# Tuning a minibinder against a GntR family regulator

The starting design is a helical minibinder of 94 residues, and its target is a GntR family transcriptional regulator.

Target sequence: MKTLAQNVTDTLRDWILHGHVRPGGRLEEVPLAEQLGVSRTPVRAALGILASEGLIDHQPKRGYLVRAFNMEEIVAAYEVRSVLEGLACRNTAARGLTDEQVQRLRASLAEGDRILASGQLRPEDHEPYQQMNVTIHDTLLMASGNPWVTRFAEQAQNIPYASDRIVLWDDHAIILRSHGDHHRIIEAVIARDSHRAEQLMREHVYYAGIILRRNYERLLEAGDTAPGARPAQRPAAAAVPSPL

Starting design: KKHMLRAIKRLIKFFKKHDPELAEIAQEFYDVFASSGASNIAEIDESNIDLVIKLNYSIYQFLKTDEKNKMTLEEYKDLKNLQFLLHMRILLSQ

Folding the sequences together gives this model.
């Protein structure tokens, strides 16, 4: 059961992570309380939580500002996630999975296999695939028995597109390879191969960051006809003042 | 630029039948992007960022509905690619 402060926090986090508010924009207690139909107290608590999560910055005299990001920061978050989630898988393999956890993971693998079997990425399959992916990563992370790993991995996932909650649904071959990783990781965990489980998860998450950057660059290059030429990189994100 | 504009035009045709409000927002974005000096969505001027955010949000809400299941695979891929570029323009322009 979520408290009111938790509901406000989750709402604002979704706004920030999905690009529904302006980076560098100000989040203010009174306007937000009015917009959300709640008192100032849960809003104040939510803003504190979001600041501790690194999604907003408290600045003297300017209040809470939505953090701006750049591609380097997003890719760096994948690298941190890769180490933490790898360690989680090592711990999980060493501890062993309960029968319920094994059943959940096997069902998730089968669901991903079913979705990808057609060779096509159908719109109606995106949400089930995303849920399957979240279930796999969360199950492995929570089974680690290490609250430090869990805490920091969750913090590292609070960056746009660096979260298991967002899956790029654009290339069947890439998604199929990613799901193959799930099979190999879970096989290693069930077999209690701690070292292999760690390295497989680390590579899986790290590669997702590489794919994110490559997809972005590829889409910006659409319409570029020069052989071997690459478009100039876009400038790093800069904070701008502005509410939505 | 021509490739993305064609994709947006195809999406507007779909939205006119299935989400007319989104069609209007997409048309507004199309007109701004087409008349701008920007070569791609990442270069769209900061003065238009509120429109970019509005379109991104509207696509996000549309994708939560069953109407997305009426899209062809090509239309859906165009929409997801558009959403990704709009989202990145919002996040990385800073």
């Amino acid at each position: 059961m979520k408290t009111l402060a938790q509901n406000v926090t989750d709402t604002l986090r979704d706004w920030i992570l999905h690009g529904h508010v302006r980076p560098g924009g100000r989040l203010e207690e009174v306007p937000l309380a009015e917009q959300l139909g709640v008192s100032r107290t849960p809003v104040r608590a939510a803003l504190g939580i979001l600041a501790s999560e690194g999604l907003i910055d408290h600045q003297p005299k300017r209040g809470y500002l939505v953090r701006a990001f750049n591609m380097e920061e997003i890719v760096a978050a994948y690298e941190v996630r890769s180490v933490l989630e790898g360690l989680a898988c090592r711990n999980t393999a060493a501890r062993g999975l309960t029968d319920e956890q094994v059943q959940r993971l096997r069902a998730s693998l089968a669901e991903g296999d079913r979705i990808l079997a057609s060779g096509q990425l159908r719109p109606e399959d995106h949400e089930p695939y995303q849920q399957m992916n979240v279930t796999i990563h969360d199950t492995l992370l929570m089974a680690s028995g290490n609250p430090w790993v869990t805490r920091f991995a969750e913090q590292a996932q609070n960056i746009p597109y660096a979260s298991d909650r967002i899956v790029l649904w654009d290339d069947h071959a890439i998604i199929l390879r990613s799901h193959g990783d799930h099979h190999r990781i879970i096989e290693a965990v069930i077999a209690r191969d701690s070292h292999r489980a760690e390295q497989l998860m680390r590579e899986h998450v790290y590669y997702a960051g590489i794919i994110l950057r490559r997809n972005y660059e590829r889409l910006l290059e659409a319409g570029d006809t020069a052989p071997g030429a690459r478009p100039a990189q876009r400038p790093a994100a800069a904070a701008v003042p502005s509410p939505l | 630029k021509k490739h993305m504009l064609r994709a947006i035009k195809r999406l507007i045709k779909f939205f006119k039948k299935h989400d007319p409000e989104l069609a209007e927002i997409a048309q507004e974005f199309y007109d701004v992007f087409a008349s701008s000096g920007a070569s791609n969505i990442a270069e769209i001027d900061e003065s238009n960022i509120d429109l970019v955010i509005k379109l991104n949000y509207s696509i996000y809400q549309f994708l939560k509905t069953d109407e997305k299941n009426k899209m062809t695979l090509e239309e859906y891929k165009d929409l997801k690619n558009l959403q990704f570029l709009l989202h990145m323009r919002i996040l990385l322009s800073q």

Binder helix 3 lies along the target's H18–R22 stretch, while helix 4 meets target P123 and E124. Helix 5 supplies most of the interface, setting F84, H87 and M88 around target Y161 and reaching a target helix that carries Y216 and L219.

Every structure and outcome here reflects a prediction model's view, not a lab measurement. Each variant is compared with the working design, the best one so far, and all swaps are in the binder.

## 1. M71→R/S93→R

With M71→R/S93→R built in, the target is predicted to find the binder an essentially unchanged partner. Both positions sit in loops. R71 rests more fully against target P123 than methionine does, while R93 only grazes the target. Elsewhere, binder E46 loses its salt bridge to target R22. Neither swap is kept.

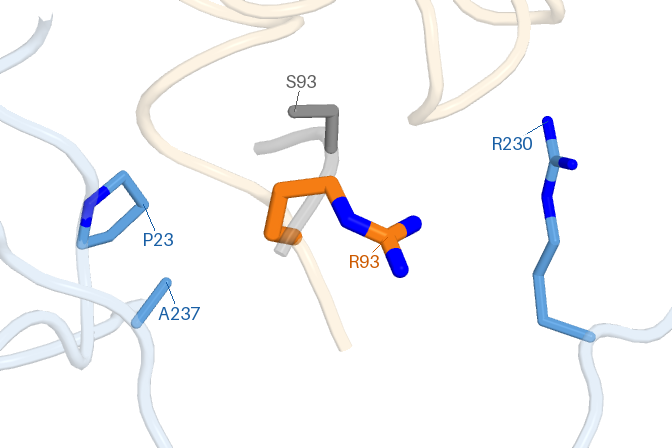
S93→R near target P23, R230 and A237, with the old side chain gray, the new one orange and target residues blue. These views use one predicted model apiece and draw its polar contacts as dashes; only those that persist from model to model count as bonds in the text.

## 2. N56→A

The N56→A variant's predicted affinity decreases. From helix 3, asparagine hydrogen-bonds to the backbone of target H18 and G19. Alanine has no side-chain amide to offer and makes no lasting contact, which probably explains the loss. N56 stays.

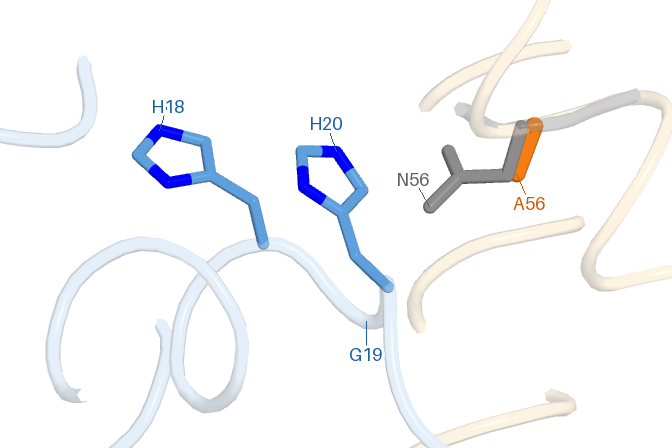
N56→A beside target H18, G19 and H20.

## 3. K1→M/Y60→W

The computed consequence of K1→M/Y60→W is stronger binding. Position 1 stays clear of the target either way. On helix 3, tryptophan lies against target H18 and H20, as tyrosine does. Its broader ring may cover them better, though the two swaps are not tested separately. Both enter the working design.

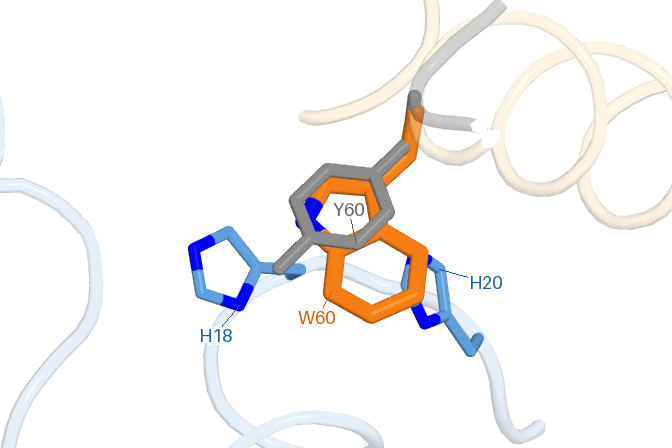
Y60→W beside target H18 and H20.

## 4. N56→K/H87→I

Introduce N56→K/H87→I, and the target is expected to find a much looser partner. Lysine keeps the hydrogen bond to the backbone of target H18 but drops the one to G19. On helix 5, isoleucine still touches target Y161 but cannot reproduce histidine's hydrogen bonds to that residue and to the L17 and G19 backbone. Stripping this polar network is the likely cost, and the pair is discarded.

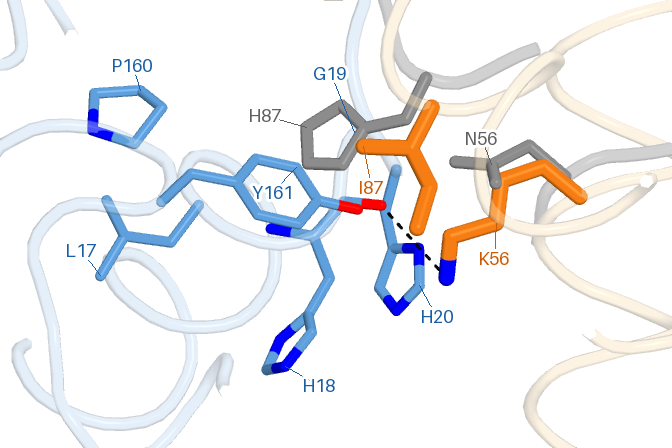
N56→K/H87→I among target L17–H20, P160 and Y161.

## 5. E46→Y

The E46→Y variant's modelled affinity is maintained. This loop position trades its salt bridge with target R22 for a hydrogen bond to the backbone of target P23. The charge pair therefore looks replaceable, but the working design keeps glutamate.

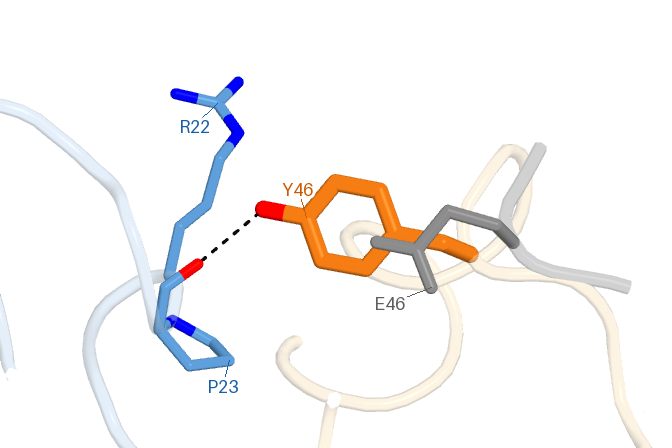
E46→Y beside target R22 and P23.

## 6. Y76→L

The predicted result of Y76→L is weaker binding. Tyrosine on helix 5 spans target P123 and W169, whereas leucine reaches only P123. A long aromatic side chain seems better suited to bridging the two rings, and new contacts elsewhere on the helix do not compensate. Y76 stays.

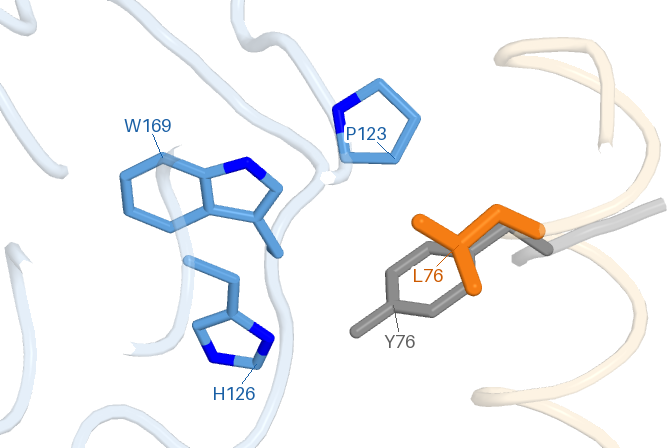
Y76→L with target P123, H126 and W169.

## 7. S47→D/M88→P

If the binder carries S47→D/M88→P, the target is predicted to hold it far more loosely. Loop position 47 has no stable contact before or after. M88 nestles among target M71, I74, Y161 and Y216, while proline merely brushes target G19 and P23, and the binder settles differently. Proline plausibly both empties a hydrophobic pocket and distorts helix 5, although it is not tested alone. Neither swap is kept.

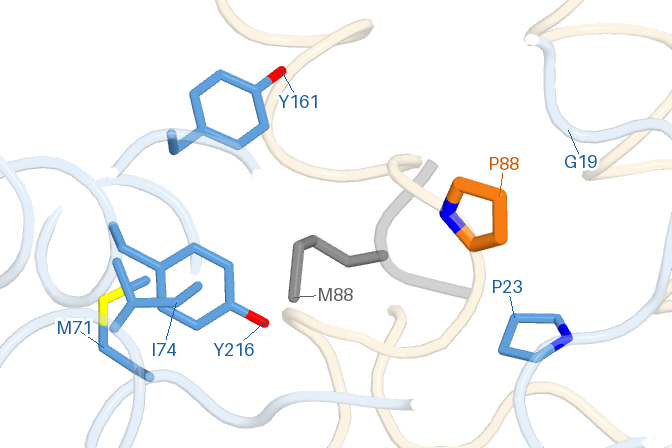
M88→P with target G19, P23, M71, I74, Y161 and Y216.

## 8. I53→S/W60→Y

The I53→S/W60→Y variant's predicted affinity holds about level. On helix 3, the small serine gives up isoleucine's packing against target H20 and R22. Tyrosine at 60 leaves target H20 but keeps H18 and hydrogen-bonds to D14. Gain and loss may cancel, and the working design is unchanged.

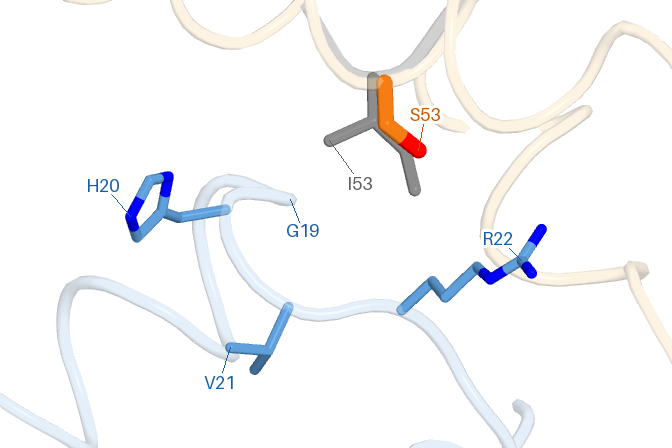
I53→S beside target G19, H20, V21 and R22.

## 9. E46→F/H87→Y

The modelled consequence of E46→F/H87→Y is weakened binding. Phenylalanine leans on target R22 without the salt bridge. Tyrosine at 87 touches more of the target and still bonds to the backbone of its L17, but loses histidine's hydrogen bonds to target G19 and Y161. Since position 46 tolerates an aromatic ring in variant 5, suspicion falls mainly on 87. Both swaps are dropped.

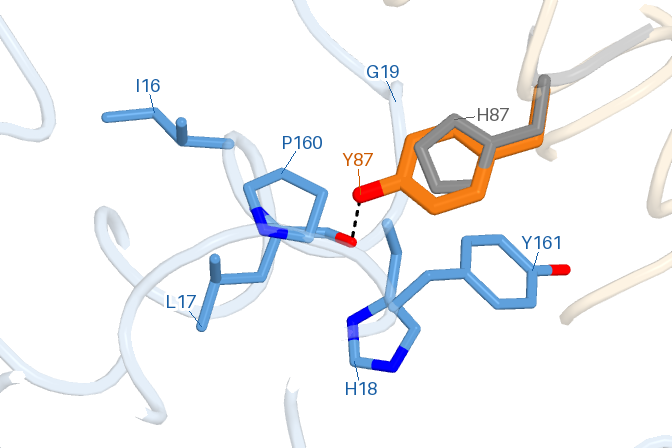
H87→Y among target I16–G19, P160 and Y161.

## 10. N81→Y

With N81→Y in place, the target is expected to find a looser partner. Asparagine on helix 5 sits against target L219, while tyrosine finds no lasting contact. Binder N40 and L85 also part from target L220 and Y216, respectively, suggesting that the bulky ring fits poorly beside this target helix. N81 stays.

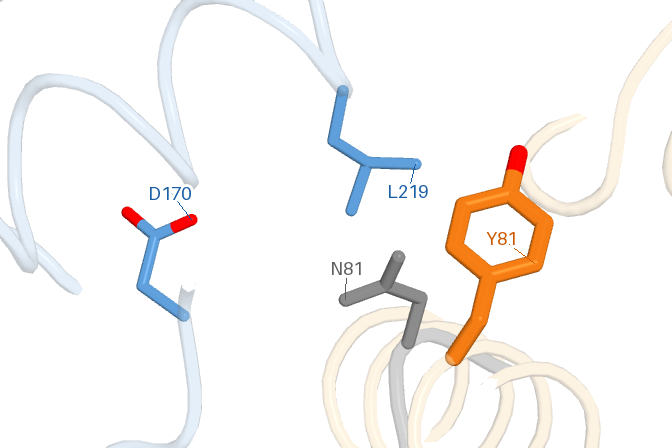
N81→Y near target D170 and L219.

## 11. W60→T

The W60→T variant's computed affinity is about the same. Threonine loses the contact with target H18 but still touches H20 and adds a hydrogen bond to it. A well-placed polar group can apparently stand in for a large ring here. The swap is not carried forward.

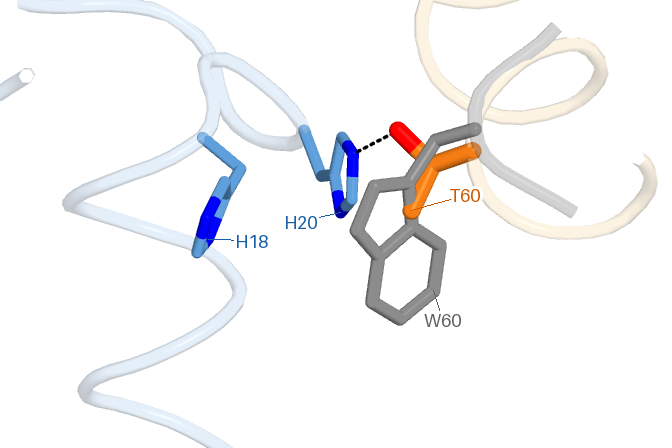
W60→T beside target H18 and H20.

## 12. N69→K

The predicted effect of N69→K is preserved binding. Lysine on helix 4 remains against target E124, but loses asparagine's hydrogen bond to its backbone and forms no salt bridge in return. That hydrogen bond seems to matter little. The working design retains N69.

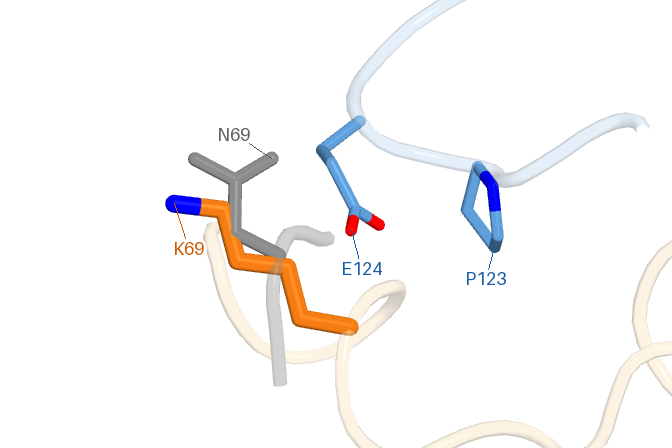
N69→K beside target P123 and E124.

## 13. K80→R

Put K80→R into the binder, and the target is predicted to gain a tighter partner. Lysine on helix 5 lies against target W169, whereas arginine hydrogen-bonds to target H126. Nearby, binder K77 picks up a contact with target D170. The charge is unchanged, so arginine's longer reach and flat, hydrogen-donating tip probably account for the gain. R80 joins the working design.

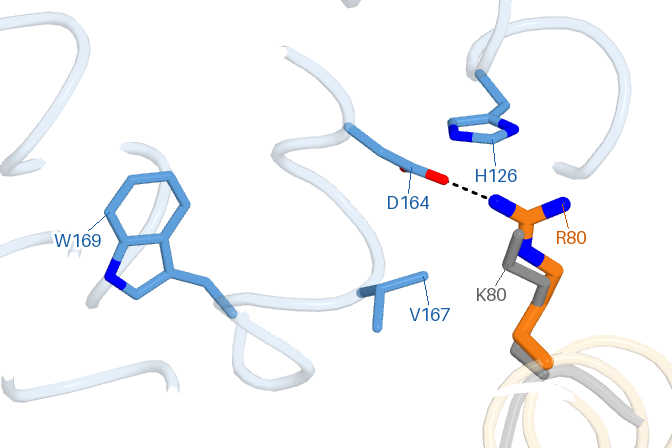
K80→R with target H126, D164, V167 and W169.

## 14. Y57→W/W60→Y

The Y57→W/W60→Y variant's predicted affinity increases. Tyrosine at 57 touches only target H20, while tryptophan also covers D14 and W15. One turn along helix 3, the new Y60 gives up target H20 but adds hydrogen bonds to D14 and H18. The rings appear complementary, one supplying surface and the other polar bonds, though neither can take the credit alone. Both swaps are kept.

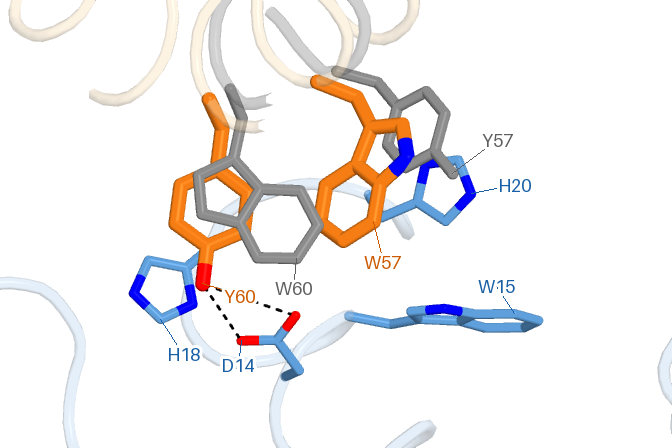
Y57→W/W60→Y against target D14, W15, H18 and H20.

## 15. Y60→N/K68→F

The expected consequence of Y60→N/K68→F is weaker binding. Asparagine bonds to the backbone of target H18 but loses tyrosine's packing and its link to target D14. On helix 4, phenylalanine still meets target P123 but cannot form lysine's salt bridge with target E127. Either loss could be responsible, and the pair is set aside.

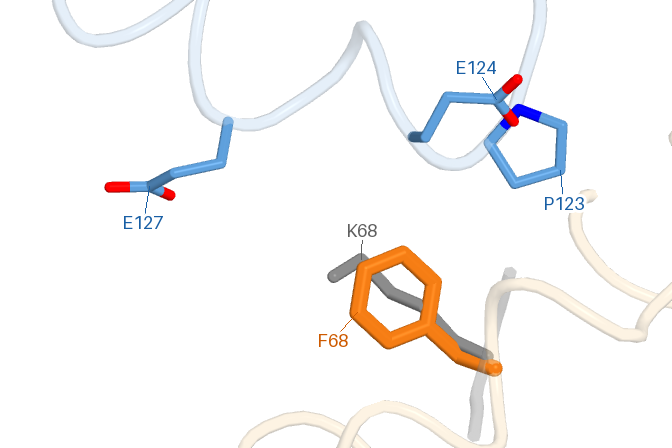
K68→F near target P123, E124 and E127.

## What this target wants from a binder

The best design is variant 14, which differs from the start by K1→M/Y57→W/K80→R, with position 60 back at tyrosine. Its predicted binding is far better than the starting design's, and its interface is modelled with confidence.

Final sequence: MKHMLRAIKRLIKFFKKHDPELAEIAQEFYDVFASSGASNIAEIDESNIDLVIKLNWSIYQFLKTDEKNKMTLEEYKDLRNLQFLLHMRILLSQ

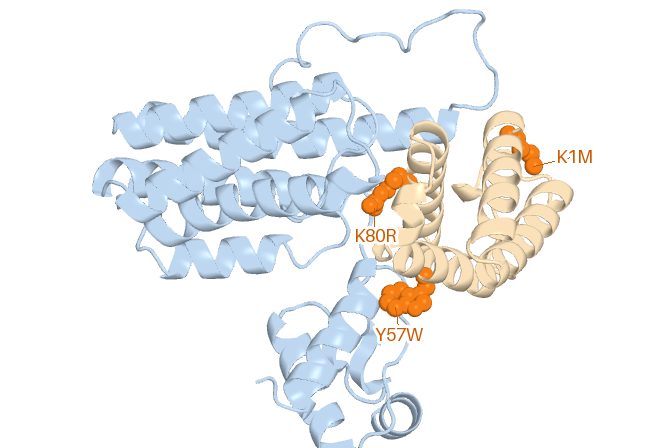
The final complex, with the target pale blue, the binder pale orange and side chains that differ from the start as orange spheres.

On binder helix 3, the predictions favor asparagine at 56 to hydrogen-bond with the target backbone, and tryptophan at 57 paired with tyrosine at 60 to cover target D14, W15, H18 and H20. Position 60 has some latitude, as do 46 and 69 elsewhere in the binder. Lysine at 68 may be worth keeping for its pairing with target E127.

On helix 5, they favor tyrosine at 76 and arginine at 80, both engaging target H126, and a compact asparagine at 81. Paired swaps also point to histidine at 87 for its hydrogen bonds and methionine at 88 for the hydrophobic pocket. Binder F84 sits among target aromatics but is never varied.

The predictions argue against removing the amide at 56, trading the ring at 76 for leucine, adding a bulky ring at 81, replacing the histidine at 87 or putting proline into helix 5.